# Side-chain replacements in a nanobody designed against a DUF35 protein

The target is a DUF35 domain-containing protein from an unclassified Novosphingobium.

Target sequence: MMYVSAVTPFAHKSESADVTVTDGQYHCRAFSYPCHAVEGEVVTEPLQLFDEAICLMFEDAEPRIESTGDVGFRHFGVAKVLDVENDLLSVGELIFQVGELPRGLAVGDAVEFECVRIDLR

Starting nanobody, numbered sequentially along the chain: QVQLVESGGGLVQAGGSLKVSCAASGRSIRKYVLAWFRQAPGKEREFVSGIRINGRTTYADSVKGRFTISRDNTKNTVSLQMDSLKPEDTAVYYCAASQIWRPGELLVSDMDYWGQGTQVTVSS

Co-folded model of the target and the binder:
Amino acid sequence: MMYVSAVTPFAHKSESADVTVTDGQYHCRAFSYPCHAVEGEVVTEPLQLFDEAICLMFEDAEPRIESTGDVGFRHFGVAKVLDVENDLLSVGELIFQVGELPRGLAVGDAVEFECVRIDLR
Amino acid sequence: QVQLVESGGGLVQAGGSLKVSCAASGRSIRKYVLAWFRQAPGKEREFVSGIRINGRTTYADSVKGRFTISRDNTKNTVSLQMDSLKPEDTAVYYCAASQIWRPGELLVSDMDYWGQGTQVTVSS
């Protein structure tokens, strides 16, 4: 189960916010606009990867997700293919939808990914 | 799709340096594993170097310490700086792109897109 652990508007009264989403083990920073997220809220829909790169990995790799720097929304990580038909990846219980998975992937495959940002809709 | 065009090949004396470049169009190279392969006459195409989407690089043992792969996402190019060249480096050099990564050397069969190649000739 993934939930909102922090909401930080970019400026006073801003409609856009830096939202931390976590499953208790992993976390990511999501951009939200217009942001209606509330700390403690359960996130029931997949987060969106924006402008992502995804490559199949032929090695055992532990799931991971990291943001770049203290000001960026760019993320890197290792995910599992959760659902090929709906283009879903997972890192723990964090669920991400992407625009296009590479051909030939199967559920459970490890992928290395990078994206410009993660969106909470 | 991605189109790849190599340039910068030529004739160079042994011990010299040369840089080959690969210009991509259609899509950003940021989204791909990029690699250089080479093929000498009568030999199979072989892996030279690769660069992952996370920026980590790999090299064939025969070129480690002499060759440096890099990419420039702004110019949408990948380059191979070749120093301390030897006659056995003589080959057609190919730029390639894939959405597959494996530890060690990438395989020809892993690659989805190929350039036309650029000739590098190292004279003794």

Every structure and binding effect here is a computed estimate, presumably reasonable but never measured.

## Step 1: R52F and P103G

Introducing R52F and P103G into the binder sharply decreases its predicted affinity. In the parent sequence, meaning the best design so far, CDR2 Arg52 forms a salt bridge with target Glu112, and CDR3 Pro103 rests against target Glu59.

The variant has no reliably predicted binding position, so there are no new contacts to inspect. Phenylalanine removes a charge and glycine may loosen the loop, and either could be responsible. Neither is kept.

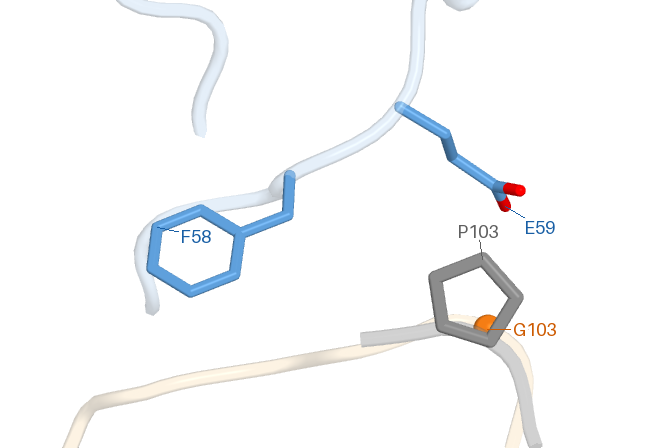
The binder's P103G replacement beside target Phe58 and Glu59, with the old side chain in gray, the new residue in orange and the target in blue. These views use one predicted model apiece and draw its polar contacts as dashes; the description keeps to bonds found in a majority of the models.

## Step 2: R30Y

The predicted change in binding for R30Y is a decrease. Arg30, in the binder's CDR1, forms salt bridges with target Asp51 and Glu114 and hydrogen bonds to the Asp51 backbone, despite lying near the target's positively charged Arg74.

Tyrosine still offers Asp51 a hydrogen bond, but both salt bridges go, and binder Lys31 loses its hydrogen bond to the backbone of target Glu52. A neutral donor seems a poor substitute for a cation between these acids, so Arg30 stays.

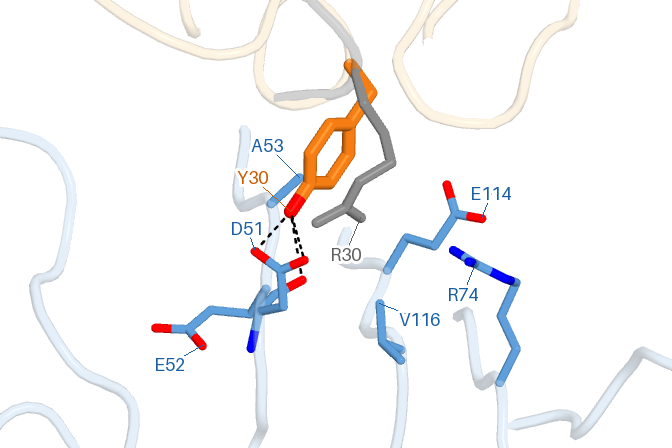
R30Y on the binder, with target residues including Asp51, Arg74 and Glu114.

## Step 3: R30T

With R30T, modelled binding suffers. Threonine is short and uncharged, and it only grazes target Ala53 where arginine reaches target Asp51 and Glu114. Binder Lys31 picks up a hydrogen bond to the Asp51 backbone, apparently too little to make up for the missing salt bridges. The parent sequence stands.

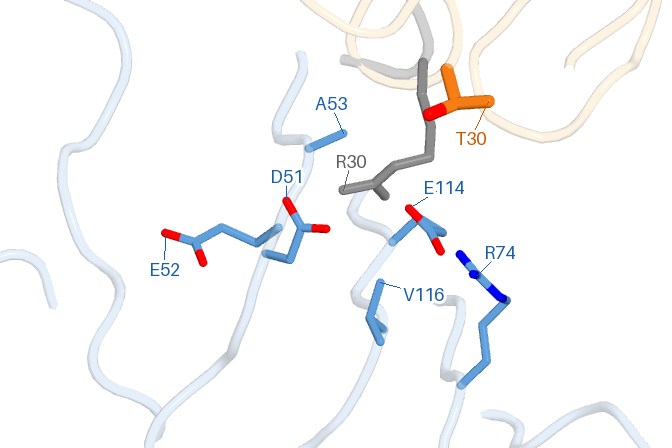
R30T on the binder, shown with target Asp51, Ala53 and Glu114.

## Step 4: K31R and R102F

So here's the deal with K31R plus R102F: it is predicted to bind far worse. In the parent sequence, Lys31 pairs with target Asp51, hydrogen bonds to the backbone of target Glu52 and lies against target Ala53. Over in CDR3, Arg102 leans on target Phe58.

Both replacements look sensible on paper, since one keeps a positive charge and the other puts a ring beside a ring. Yet no dependable complex emerges, so contacts cannot explain the loss. Both are dropped.

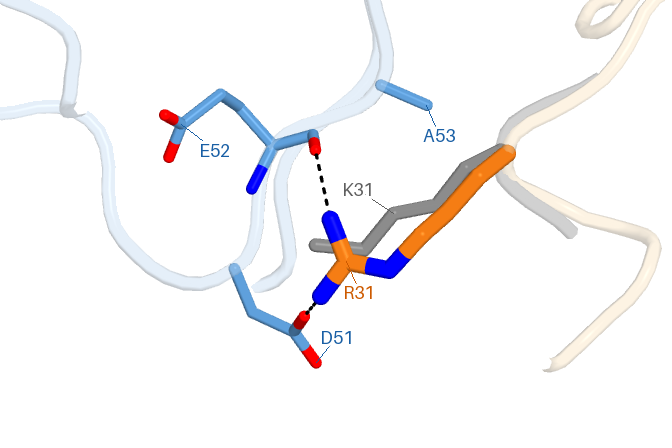
The binder's K31R replacement next to target Asp51, Glu52 and Ala53.

## Step 5: I100N

Put simply, I100N is expected to make this binder stick far less tightly. Ile100 in CDR3 sits against the ring of target Phe58, and with asparagine there the binder's placement becomes uncertain. The likely reason is that a polar amide is costly to pull out of water and gains little from a hydrophobic partner. Ile100 is retained.

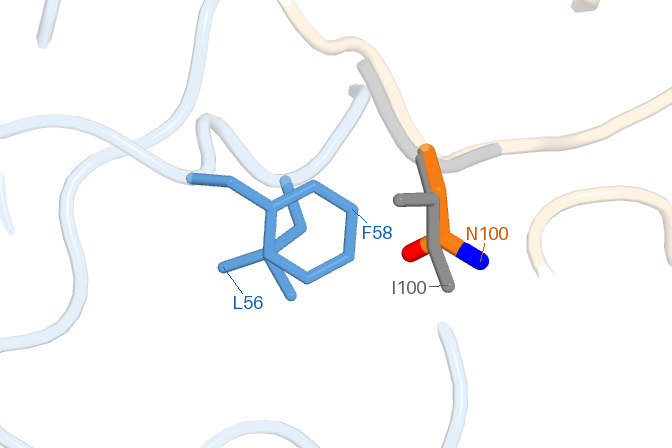
I100N on the binder, near target Leu56 and Phe58.

## Step 6: R30N and I100M

Introducing R30N and I100M lowers the computed affinity. Binder Asn30 just brushes target Ala53, giving up the salt bridges to target Asp51 and Glu114. Binder Met100 preserves the hydrophobic contact with target Phe58, although its neighbor Trp101 slips off target Glu59.

The earlier single replacements make the loss of Arg30 the natural suspect, but methionine's own effect cannot be separated out. The pair is discarded.

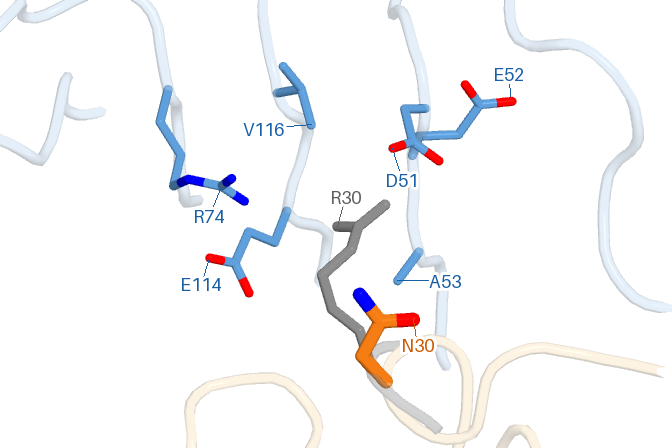
R30N on the binder, with target Asp51, Ala53 and Glu114 among the residues drawn.

## Step 7: R30D and W101F

For R30D with W101F, the predicted change in binding is a large decrease. The variant cannot be placed on the target with any certainty. Aspartate would bring a negative charge toward target Asp51 and Glu114, plausibly turning attraction into repulsion.

In the parent sequence, Trp101 touches target Glu59 and makes backbone-to-backbone hydrogen bonds with target Leu56 and Phe58. Phenylalanine could make those bonds too, though its smaller ring might support the loop differently. Neither replacement goes forward.

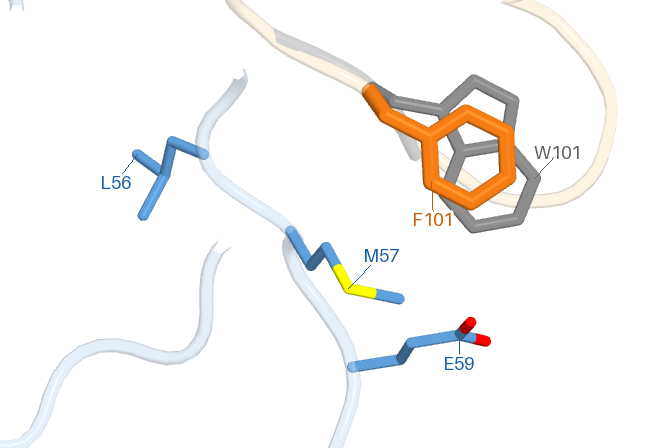
The binder's W101F replacement alongside target Leu56, Met57 and Glu59.

## Step 8: R27Y and R30V

As for R27Y with R30V, predicted binding suffers badly, and the bound arrangement is unresolved. Arg27 in CDR1 has no stable target contact to lose, whereas valine cannot reproduce the salt bridges of binder Arg30. Removing two positive charges may also weaken the general attraction to this acidic surface. The parent sequence is unchanged.

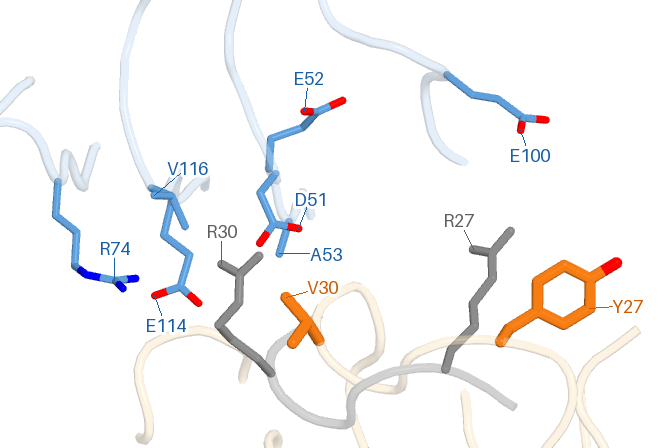
R30V and R27Y on the binder, with target residues including Asp51, Glu100 and Glu114.

## Step 9: I53Y

Here's the deal with I53Y: the modelled binding is much worse. Ile53 in CDR2 nestles among target Ala53, Cys55, Glu112 and Phe113, all on strands. The tyrosine variant yields no trustworthy bound structure, and a reasonable inference is that its long, rigid ring fits this spot less well than a compact aliphatic group. It is not kept.

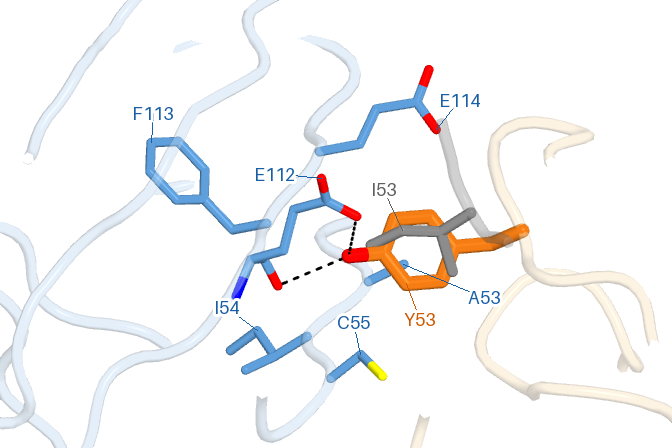
I53Y on the binder, among target Ala53, Cys55, Glu112 and Phe113.

## Step 10: R102V and P103W

In short, R102V with P103W is predicted to loosen the binder's grip a great deal. Binder Val102 keeps arginine's contact with target Phe58 and adds target Glu59. Binder Trp103 touches Glu59, as proline does, and also reaches target Met57, while binder Trp101 loses its packing against Glu59.

These contacts do not explain so large a drop. Losing a positive charge near an acid, or proline's restraint on the backbone, might matter. Both replacements are left behind.

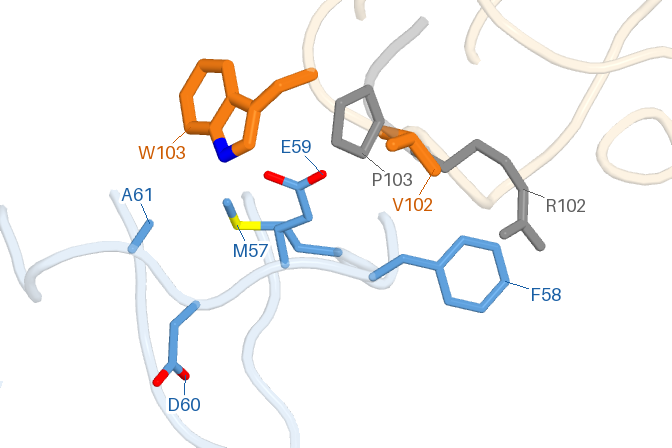
The binder's P103W and R102V replacements beside the target stretch from Met57 to Ala61.

## Step 11: R52S and I53L

Introducing R52S and I53L increases the binder's predicted affinity. Binder Ser52 trades arginine's salt bridge with target Glu112 for a hydrogen bond. Binder Leu53 still lies against target Ala53, Cys55 and Glu112, touches target Ile54 in place of Phe113, and bonds to Glu112 through its own backbone.

Nearby, binder Asn54 adds a backbone hydrogen bond to Glu112 and binder Arg56 gains a salt bridge with target Glu59, although binder Trp101 stops resting on Glu59. The smaller serine and reshaped aliphatic side chain may let CDR2 settle around Glu112, but neither can take the credit alone. This variant becomes the parent sequence.

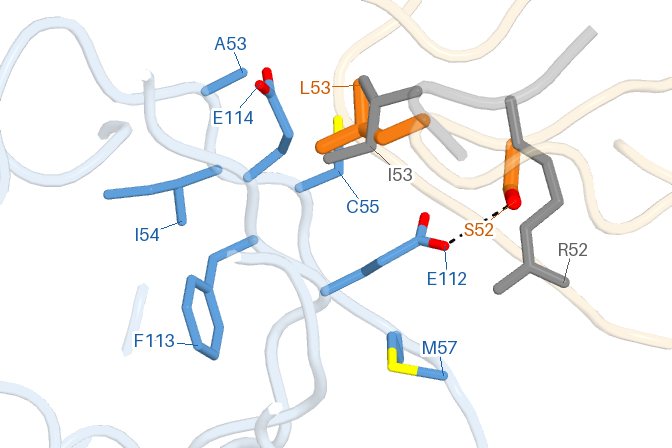
I53L and R52S on the binder, with target residues including Ile54, Cys55 and Glu112.

## Step 12: V33T

The computed change in binding for V33T is an increase. Val33 in CDR1 rests on target Cys55, while threonine, similar in shape but with a hydroxyl replacing a methyl, only skims it.

The gains appear in CDR2. Binder Leu53 now meets target Phe113, binder Asn54 hydrogen bonds to the backbone of target Gly77, and binder Arg56 lies against target Met57. The benefit therefore looks indirect, perhaps a small shift in how the loop seats. Thr33 joins Ser52 and Leu53 in the parent sequence.

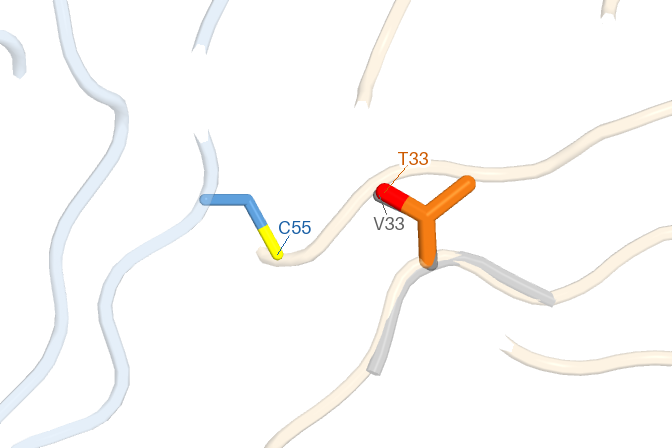
The binder's V33T replacement next to target Cys55.

## Step 13: R30N and R56D

When it comes to R30N with R56D, expected binding suffers heavily. Binder Asn30 makes only glancing contact with target Arg74 and Glu114, and the salt bridges from that position vanish. Binder Arg56 pairs with target Glu59 and Glu112 and touches target Met57, whereas aspartate loses all of this and puts a negative charge near Glu112.

Binder Lys31 gains a hydrogen bond to the backbone of target Asp51, but binder Gln99 comes off target Cys55. Disrupted charge pairing in two loops probably dominates, and both arginines stay.

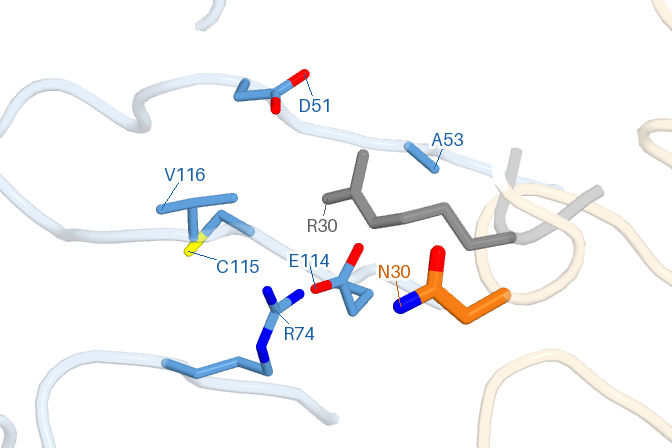
R30N on the binder, shown with target Asp51, Arg74 and Glu114.

## Step 14: S52H and L53Y

The deal with S52H plus L53Y is that it is predicted to bind far worse. Locally things look tolerable: binder His52 keeps a hydrogen bond to target Glu112 and touches target Cys55, while binder Tyr53 contacts target Ala53, Ile54, Cys55 and Glu114.

However, Tyr53 lacks leucine's contacts with target Glu112 and Phe113. Binder Asn54 also loses target Phe76 and Gly77, along with its backbone bond to Glu112. The larger rings seem to displace CDR2, and a new contact between binder Ile100 and target Leu56 does not rescue the variant. The parent sequence holds.

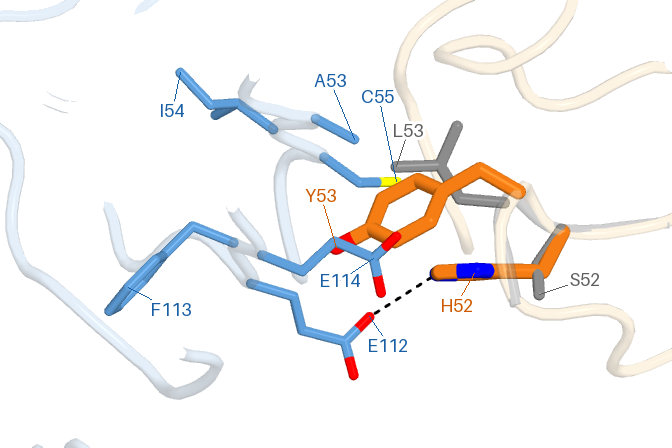
L53Y and S52H, with the old binder laid onto the new pose, near target Cys55, Glu112, Phe113 and Glu114.

## Step 15: S52Y and N54Y

Put simply, S52Y with N54Y makes the modelled binder stick much less tightly. Binder Tyr52 hardly meets target Glu112, where serine makes a hydrogen bond. Binder Tyr54 lies against target Thr68 and Phe76 but lacks asparagine's hydrogen bonds to target Glu112 and Gly77.

Binder Arg56 also loses target Met57 and its salt bridge to Glu112. Binder Ile100 and Trp101 gain packing against target Leu56 and Glu59 respectively, which apparently cannot replace the polar network. Neither tyrosine is kept.

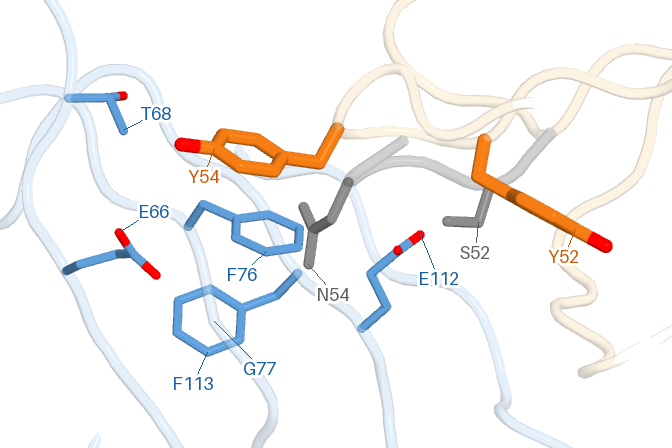
N54Y and S52Y on the binder, with target residues including Thr68, Phe76, Gly77 and Glu112.

## Step 16: S98V

Introducing S98V greatly decreases the predicted affinity. Serine and valine at this CDR3 position both make only faint contact with target Cys55, so the direct contacts offer no explanation.

Elsewhere, binder Ile100 gains contacts with target Leu56, Pro102 and Leu105, while binder Leu53 loses target Phe113 and binder Asn54 loses target Phe76 and Gly77. The branched valine may shift CDR3 at the expense of CDR2's fit. Ser98 stays.

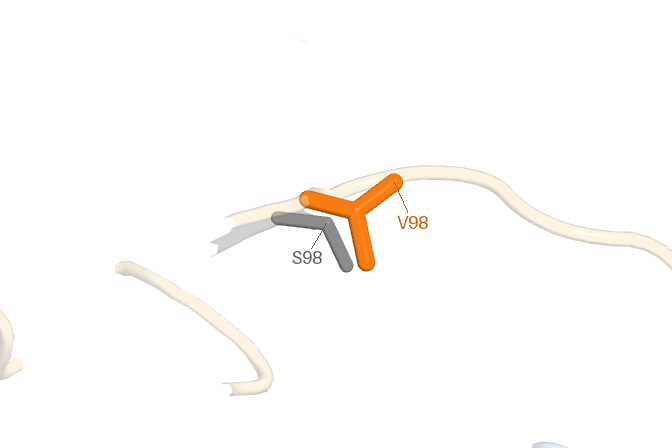
A close-up of the binder's S98V replacement, with no target residue near enough to be drawn.

## The resulting design

The best design is the one from step 12, carrying V33T, R52S and I53L. It is predicted to bind far better than the starting nanobody, and its interface is modelled with confidence.

Final sequence: QVQLVESGGGLVQAGGSLKVSCAASGRSIRKYTLAWFRQAPGKEREFVSGISLNGRTTYADSVKGRFTISRDNTKNTVSLQMDSLKPEDTAVYYCAASQIWRPGELLVSDMDYWGQGTQVTVSS

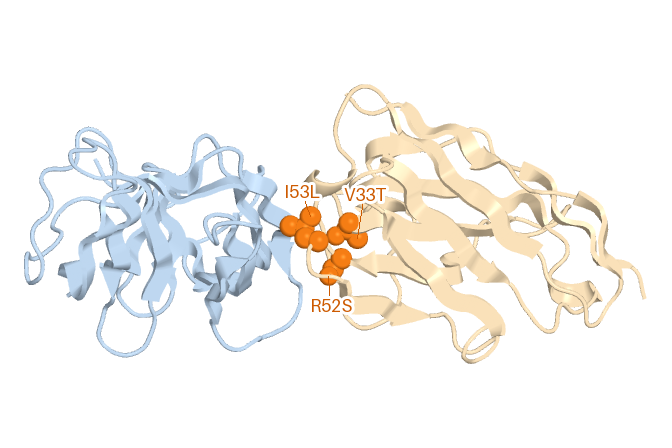
The whole final complex, with the target in pale blue, the binder in pale orange and the V33T, R52S and I53L side chains as orange spheres.

## What this target wants from a binder

The predictions favor positive side chains facing the target's acids: binder Arg30 at target Asp51 and Glu114, binder Lys31 at Asp51, and binder Arg56 at target Glu59 and Glu112. Every variant lacking Arg30 fares worse, and both that introduce an aspartate fare far worse, though each of those two carries a second replacement.

In CDR2, they favor a small polar Ser52, an aliphatic Leu53 and a hydrogen-bonding Asn54 gathered around target Glu112. Aromatic rings at these positions are best avoided, although only I53Y is tested alone. Threonine at binder position 33 and serine at 98 both do better than valine, possibly by letting CDR2 seat well.

In CDR3, the favored design keeps Gln99 and Trp101 bonded to the target backbone around Leu56 and Phe58, with hydrophobic Ile100 against the Phe58 ring, where asparagine does poorly. Binder Trp101, Arg102 and Pro103 are only ever changed alongside another replacement, but those predictions all favor leaving them as they are.